# Fitting a helical minibinder to a bacterial PTS EIIA domain

A histidine on a strand stands out at this site, which is otherwise built from helices and methionine-rich loops. It belongs to our target, a bacterial PTS EIIA type-2 domain-containing protein.

Target sequence: MRISELLHETTIKVGLDAKNKTTAIEELIDLLVEEHEISLADRGTVINTVLQREEMMSTGMEHGIAIPHGAVECVNDVVAALGISKGIDFESMDGEPAQIIVLLILPKDKYTAGVRTMAGITKLLTHDTLREKITNATDSMDVMAGIIEEEERQFLERN

Starting binder, 83 residues: SEKEEILRRARERIRRLREQRSPLPQEIFIALLAALSILMDGDKDEAIEALKELLYVVENTEPDTEALRELRRQVRSYIRALQ

Backbone model:
């Protein structure tokens, strides 16, 4: 599943207000609540699930990427939010702060399929030009366009 | 249990990868983290499925370095141990 199929302009936030990983995860989940991807009644459960998962082993990657995620009963399909930050400590492998944070909320019965989805998102984001485009974007539509362009480029290279 | 031993080995591998700045591609690292989360919370069948998804990612990642071949062999061994 491609990340462009999981994101909408309304679930991308170009400038996170959050200063740490806990508030970044809350801010992105709140975006999903505002956009009706997650009900307000389920907000607390979703936050706690993602925070517990992140506490076990940080999802901070190299190159300023983090993929906080969790499996819940209260969604029927995978939903995602993307946030851009000046830098949040996610205990990343290279010691660099996270600038691109992709939150994934997965239904429990689709969690194993999520392994490939997260790998694909990470592979997409290892491309330097795309990361520059995302971190320098001024609105969510520029972010979406960059993602779609890179997905098309990678598809053409393999085919 | 077989699952508990696999969990112990996977956590240790992740710890070493973080300390040594492993040459594994980042898509492998996140796939390993995701699979580990499922192994911790899931039953035996879910654990097998998570390891099969991880194996798929490993098998489809280029270049096929010795580190990837070693991980592939280990993941296959884990699947067999749980079956």
């Amino acid at each position: 599943m491609r990340i462009s199929e999981l994101l909408h302009e309304t679930t991308i936030k170009v400038g996170l207000d959050a200063k740490n990983k806990t508030t970044a995860i809350e801010e992105l989940i709140d975006l999903l609540v505002e956009e009706h991807e997650i009900s307000l009644a389920d907000r607390g459960t979703v936050i706690n699930t993602v925070l517990q998962r992140e506490e076990m082993m940080s999802t901070g990657m190299e190159h300023g990427i983090a993929i906080p995620h969790g499996a819940v009963e209260c969604v029927n399909d995978v939903v995602a939010a993307l946030g851009i930050s000046k830098g949040i400590d996610f205990e990343s492998m290279d010691g660099e702060p996270a600038q691109i944070i992709v939150l994934l909320i997965l239904p429990k019965d689709k969690y194993t399929a999520g392994v490939r989805t997260m790998a694909g998102i990470t592979k997409l984001l290892t491309h330097d030009t795309l990361r520059e485009k995302i971190t320098n974007a001024t609105d969510s539509m520029d972010v979406m366009a960059g993602i779609i362009e890179e997905e098309e480029r990678q598809f053409l290279e393999r085919n | 249990s077989e699952k508990e031993e696999i969990l112990r080995r996977a956590r240790e591998r992740i710890r070493r990868l973080r300390e040594q700045r492993s040459p594994l591609p980042q898509e492998i690292f996140i796939a390993l983290l995701a699979a580990l989360s499922i192994l911790m919370d899931g039953d035996k069948d879910e654990a097998i499925e998570a390891l099969k998804e991880l194996l798929y990612v490993v098998e489809n990642t280029e270049p096929d370095t010795e580190a990837l071949r070693e991980l592939r062999r280990q993941v296959r061994s884990y699947i067999r141990a749980l079956q």

Every structure and outcome here is computed, and none is measured. The binder's helix 2 lies across the site, flanked by helices 1 and 3. Each candidate makes substitutions in the binder and is compared with the parent, the best design up to that point.

## 1. S37->N/E53->N/Y56->L

These substitutions are predicted to weaken binding greatly. On helix 2, N37 keeps serine's hydrogen bond to target R53 and adds one to target H69. On helix 3, however, E53 had formed a salt bridge with target R116 while Y56 rested against it, and neither replacement holds a steady contact. The binder shifts, plausibly because it has lost that anchor.

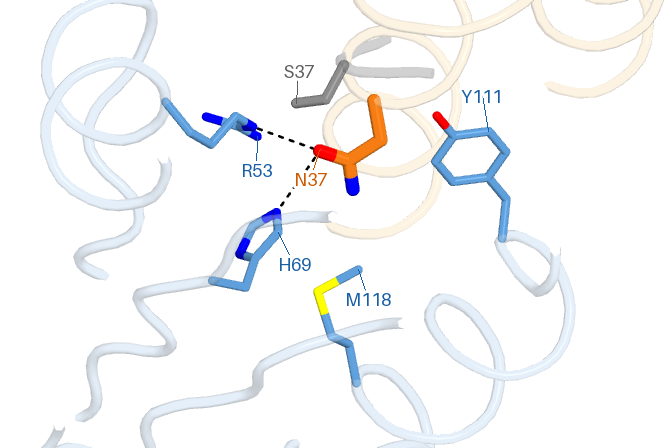
S37->N near target R53, H69 and Y111, with the old side chain gray, the new one orange and target residues blue. Only one of the repeated predictions is pictured each time, with dashes for its possible hydrogen bonds; the text goes by what most predictions agree on, which may be fewer bonds.

## 2. Q26->P/E27->H/L33->I

Binding is predicted to strengthen with this helix 2 trio, which becomes the parent. P26 gives up glutamine's hydrogen bond to the target E62 backbone but touches target M61 and T126, and proline often suits the start of a helix. H27 adds target T122 to glutamate's contacts with A119 and K123. I33 stays against target M57, trading a backbone hydrogen bond to R53 for contact with T59. Closer shape matching may outweigh the lost bonds.

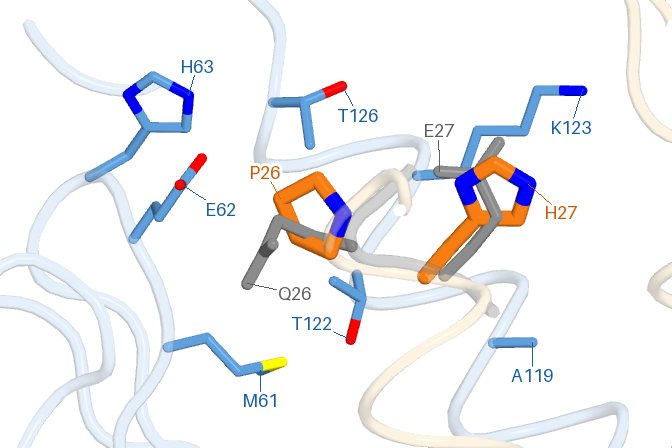
Q26->P/E27->H beside target M61, E62, T122 and T126.

## 3. L17->F/E53->D/L54->A

The prediction is for much weaker binding. D53 preserves the salt bridge to target R116. On helix 1, F17 loses leucine's faint contact with target M93, while position 54 on helix 3 only grazes target V115 before and after. These contacts hardly explain the drop. Removing L54 may disturb the binder's own core.

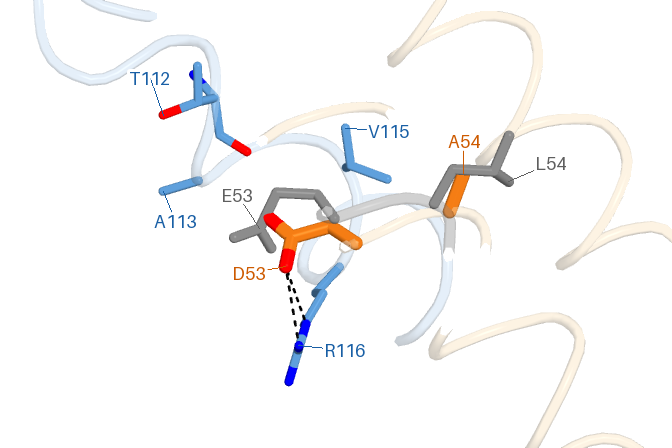
E53->D/L54->A near target V115 and R116.

## 4. R18->N/S37->A/L54->P

Here predicted binding weakens sharply, and the model cannot place the binder reliably. In the parent, R18 reaches from helix 1 to hydrogen bond with the backbone of target S58 and E91, a long way for asparagine. Alanine cannot replace the S37 hydrogen bond to target R53, and proline probably disrupts helix 3. Any of these could contribute.

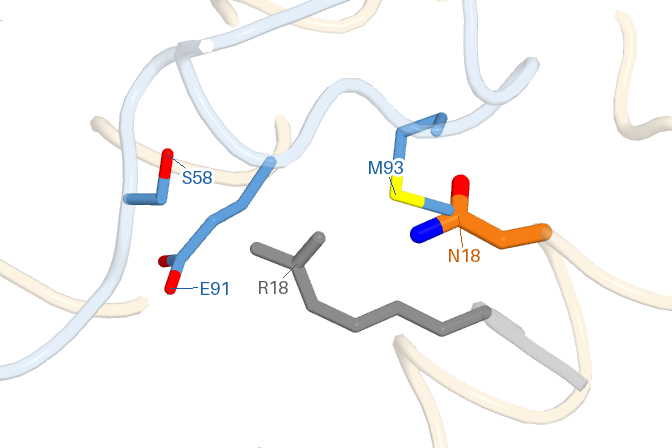
R18->N laid onto the parent's pose, near target S58, E91 and M93.

## 5. E53->L/L54->A/Y56->F

This helix 3 set is predicted to weaken binding severely, leaving no trustworthy binding position. Leucine has no charge to pair with target R116 as E53 does. Phenylalanine keeps the ring that Y56 lays against that arginine but drops its hydroxyl, and L54 is again shortened. The missing charge is one likely cause.

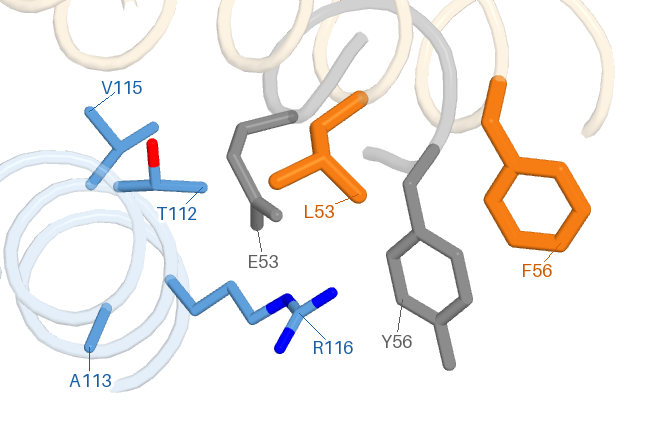
E53->L/Y56->F shown with target T112, V115 and R116.

## 6. L7->A/E46->P/E53->D

Stronger binding is predicted, and all three substitutions carry forward. D53 keeps the salt bridge to target R116 and also nestles against it. Position 7 on helix 1 has no steady target contact either way, and position 46 on helix 3 still just brushes target T112. Elsewhere, binder R18 moves from target E91 and M93 toward M57.

The source of the gain is unclear. Since E53->D also appears in candidate 3, that loss more likely involved L17->F or L54->A.

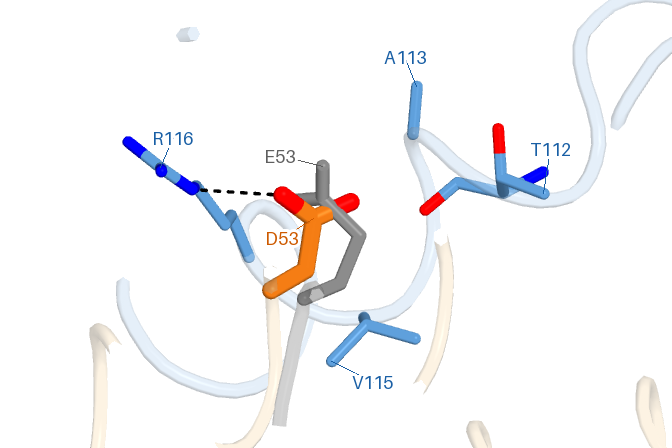
E53->D near target V115 and R116.

## 7. I14->V/P26->G/Y56->F

A large loss of binding strength is predicted. On helix 1, position 14 switches from target M56 to M57, while F56 stays against target R116. G26 makes a backbone hydrogen bond to target E62 but surrenders the contacts of proline's ring with target M61, E62 and T126. Glycine's flexibility may also loosen the start of helix 2.

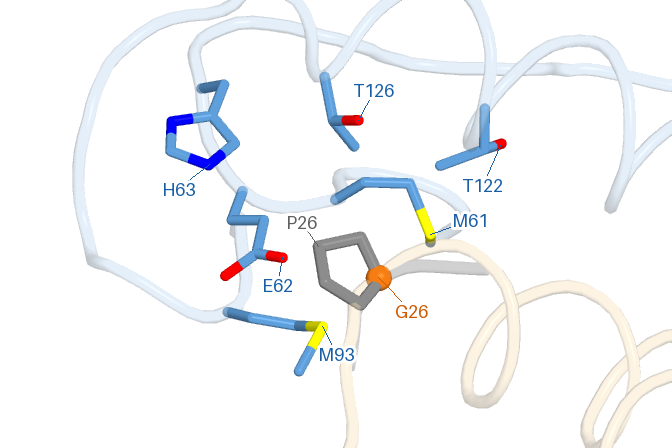
P26->G beside target M61, E62 and T126.

## 8. R18->L/I33->H/S37->D

Predicted binding is essentially unchanged, so the parent stays. Serine 37 had been resting against target R53 and M56. D37 forms a salt bridge with that arginine and a hydrogen bond to target H69. H33 keeps isoleucine's contacts and also hydrogen bonds to target R53. Meanwhile L18 retains contact with target M57 but loses arginine's hydrogen bonds to the backbone of target E55 and M56. Gains and losses may cancel.

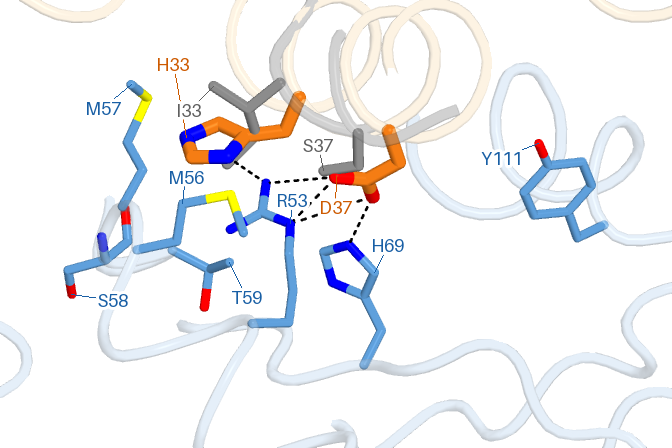
I33->H/S37->D near target R53, M57, T59 and H69.

## 9. I14->T/A31->K/A35->G

Together these are predicted to weaken binding substantially. The helix 2 alanines had lightly touched target V115, with A31 also near target A119, and neither replacement keeps a steady contact. The binder shifts, T14 moves from target M56 to M57 and M93, and binder H27 leaves target A119 and T122. Lysine may be too bulky here, and glycine tends to destabilize helices.

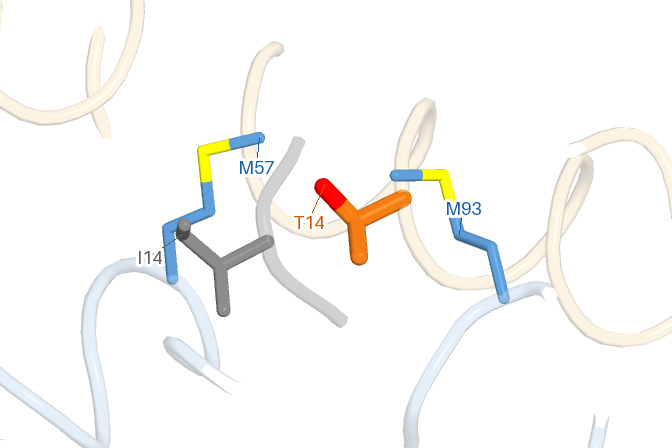
I14->T near target M57 and M93, with the parent laid onto the new pose.

## 10. L17->F/S37->R/Y56->W

Binding comes out far weaker in the prediction. R37 hydrogen bonds to target H69 but puts a positive charge close to target R53. Repulsion is a reasonable suspect, since the candidate with aspartate here held level. F17 also trades leucine's contact with target M57 for a glancing one with M93, while W56 remains against target R116.

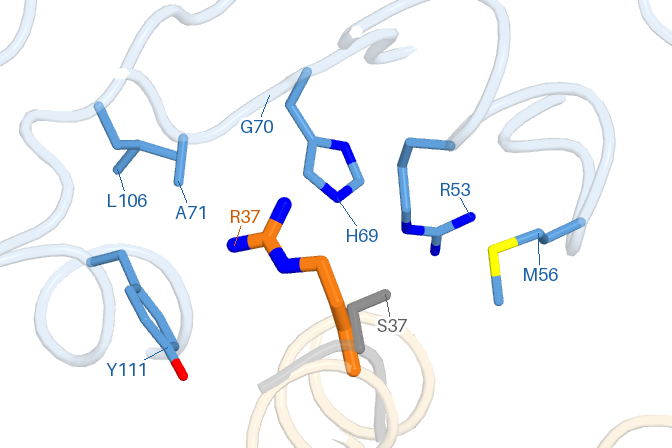
S37->R near target R53, H69 and Y111.

## 11. F29->I/I38->V/P46->Q

This combination is predicted to strengthen binding and becomes the parent. On helix 2, I29 keeps phenylalanine's contact with target M61 and exchanges M57 for M93, while the smaller V38 still meets target Y111 and T112. Q46 turns proline's faint touch on target T112 into firmer contact and hydrogen bonds to the backbone of target K108.

Binder R11 and R18 also gain hydrogen bonds to the backbone of target M56 and S58, respectively. These additions may outweigh a lost salt bridge between binder D41 and target K108.

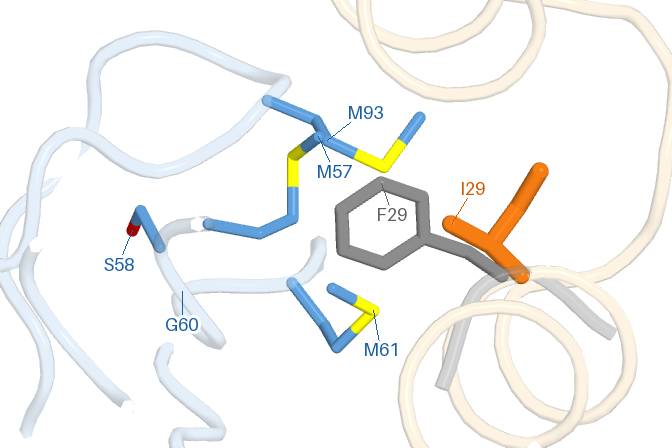
F29->I among target M57, M61 and M93.

## 12. R11->K/P26->Q/D53->E

These substitutions leave predicted binding about level, and none is kept. On helix 1, K11 still touches target M56 but loses the hydrogen bond to its backbone. Q26 gives up target T126 and regains M61 and the hydrogen bond to the target E62 backbone. E53 pairs with target R116 as aspartate does, suggesting that either acid can serve.

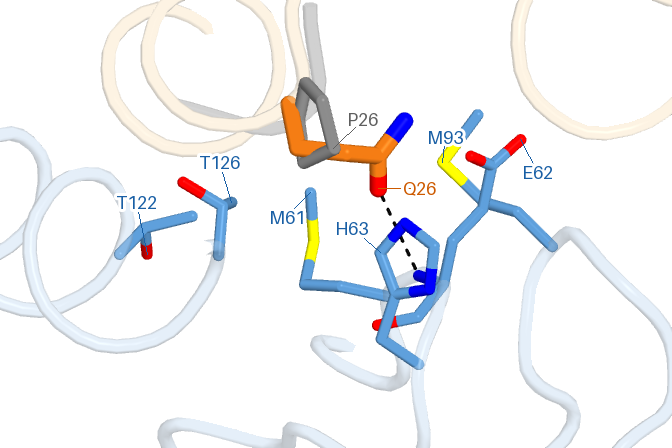
P26->Q beside target M61, E62 and T126.

## 13. I30->Q/V38->I/Y56->F

Weaker binding is predicted here. I30, on helix 2, sits in a largely hydrophobic pocket formed by target T59, M61, I67, M118 and T122. Glutamine occupies it too and hydrogen bonds to the target T59 backbone, but that may not repay the cost of burying a polar amide. I38 and F56 keep their predecessors' contacts, though neither can be excluded as a cause.

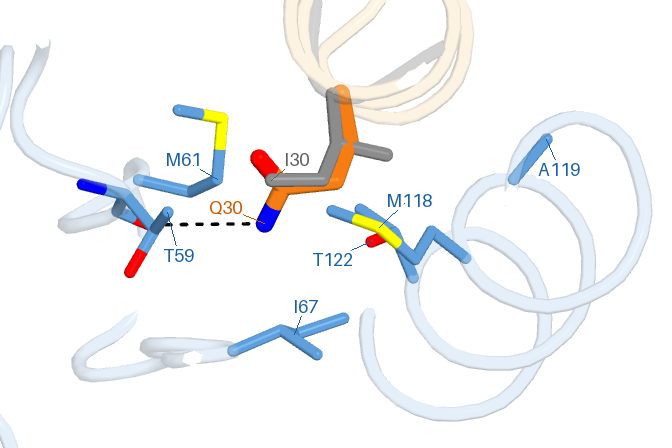
I30->Q among target T59, M61, I67, M118 and T122.

## 14. R21->L/E49->R/L54->K

Predicted binding weakens drastically, with no dependable arrangement of the complex. R21, in the loop after helix 1, had lain against target D94, an acidic neighbor less suited to leucine. E49 on helix 3 had hydrogen bonded to target T112, and arginine reverses its charge. K54 puts a charge where leucine may support the fold. Their separate effects are unknown.

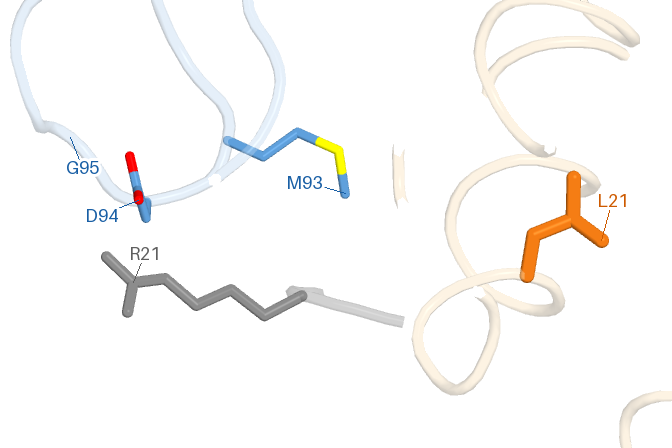
R21->L laid onto the parent's pose, near target M93 and D94.

## 15. L36->I/D53->Y/N60->Y

The model predicts that binding weakens markedly. Y53 still touches target V115 and R116 but cannot form the salt bridge, which fits the losses seen with asparagine and leucine at this position. On helix 2, I36 keeps target M57 but loses M56. On helix 3, Y60 loses asparagine's slight contact with target K123.

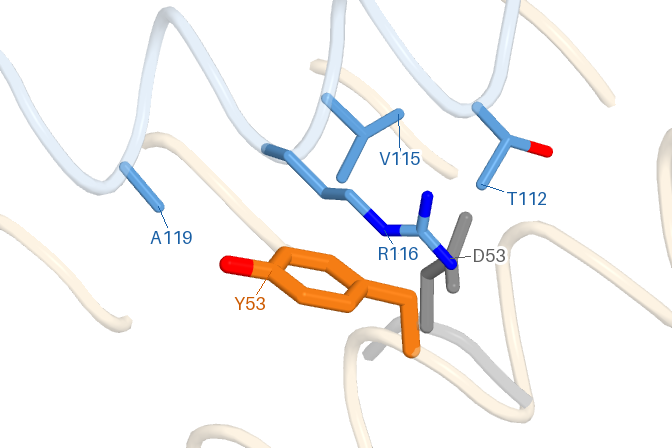
D53->Y near target V115 and R116.

## The resulting design

Candidate 11 is the best overall, with a confidently modelled interface and much stronger predicted binding than the start. It carries L7->A/Q26->P/E27->H/F29->I/L33->I/I38->V/E46->Q/E53->D.

Final sequence: SEKEEIARRARERIRRLREQRSPLPPHIIIALIAALSVLMDGDKDQAIEALKDLLYVVENTEPDTEALRELRRQVRSYIRALQ

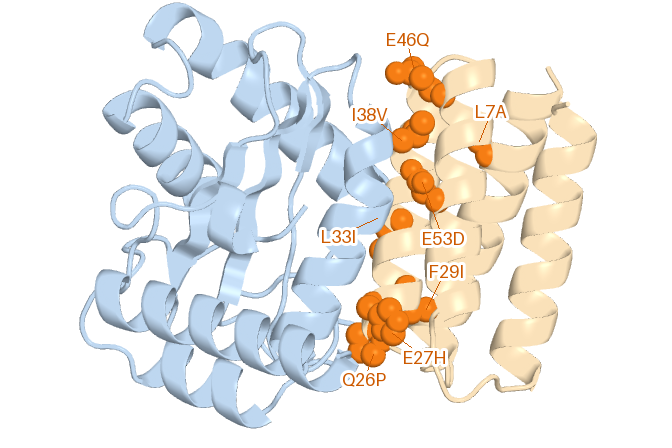
The final complex, with the target pale blue, the binder pale orange and side chains that differ from the start as orange spheres.

## What this target wants

Substitutions always came in groups, so preferences at single positions are inferences. The predictions favor a mostly hydrophobic face on helix 2: I30 in the pocket by target I67 and M118, A34 against target V115, and I29, I33, L36 and M40 along the target's methionine-rich stretch. At either end, P26 and H27 cover target T126 and T122, and V38 meets target Y111. Position 37, facing target R53 and H69, appears to suit serine or aspartate.

On helix 3, the predictions favor an acid at 53 to pair with target R116, with Y56 alongside and polar Q46 and E49 near target T112. On helix 1, R11 and R18 supply long hydrogen bond donors to the target's backbone.

They argue against losing the charge at 53, placing a positive charge at 37, burying a polar group at 30, or putting glycine at 26 or 35. They also favor leaving L54 and Y56 alone. Every candidate that replaced either has weaker predicted binding, even though L54 scarcely reaches the target.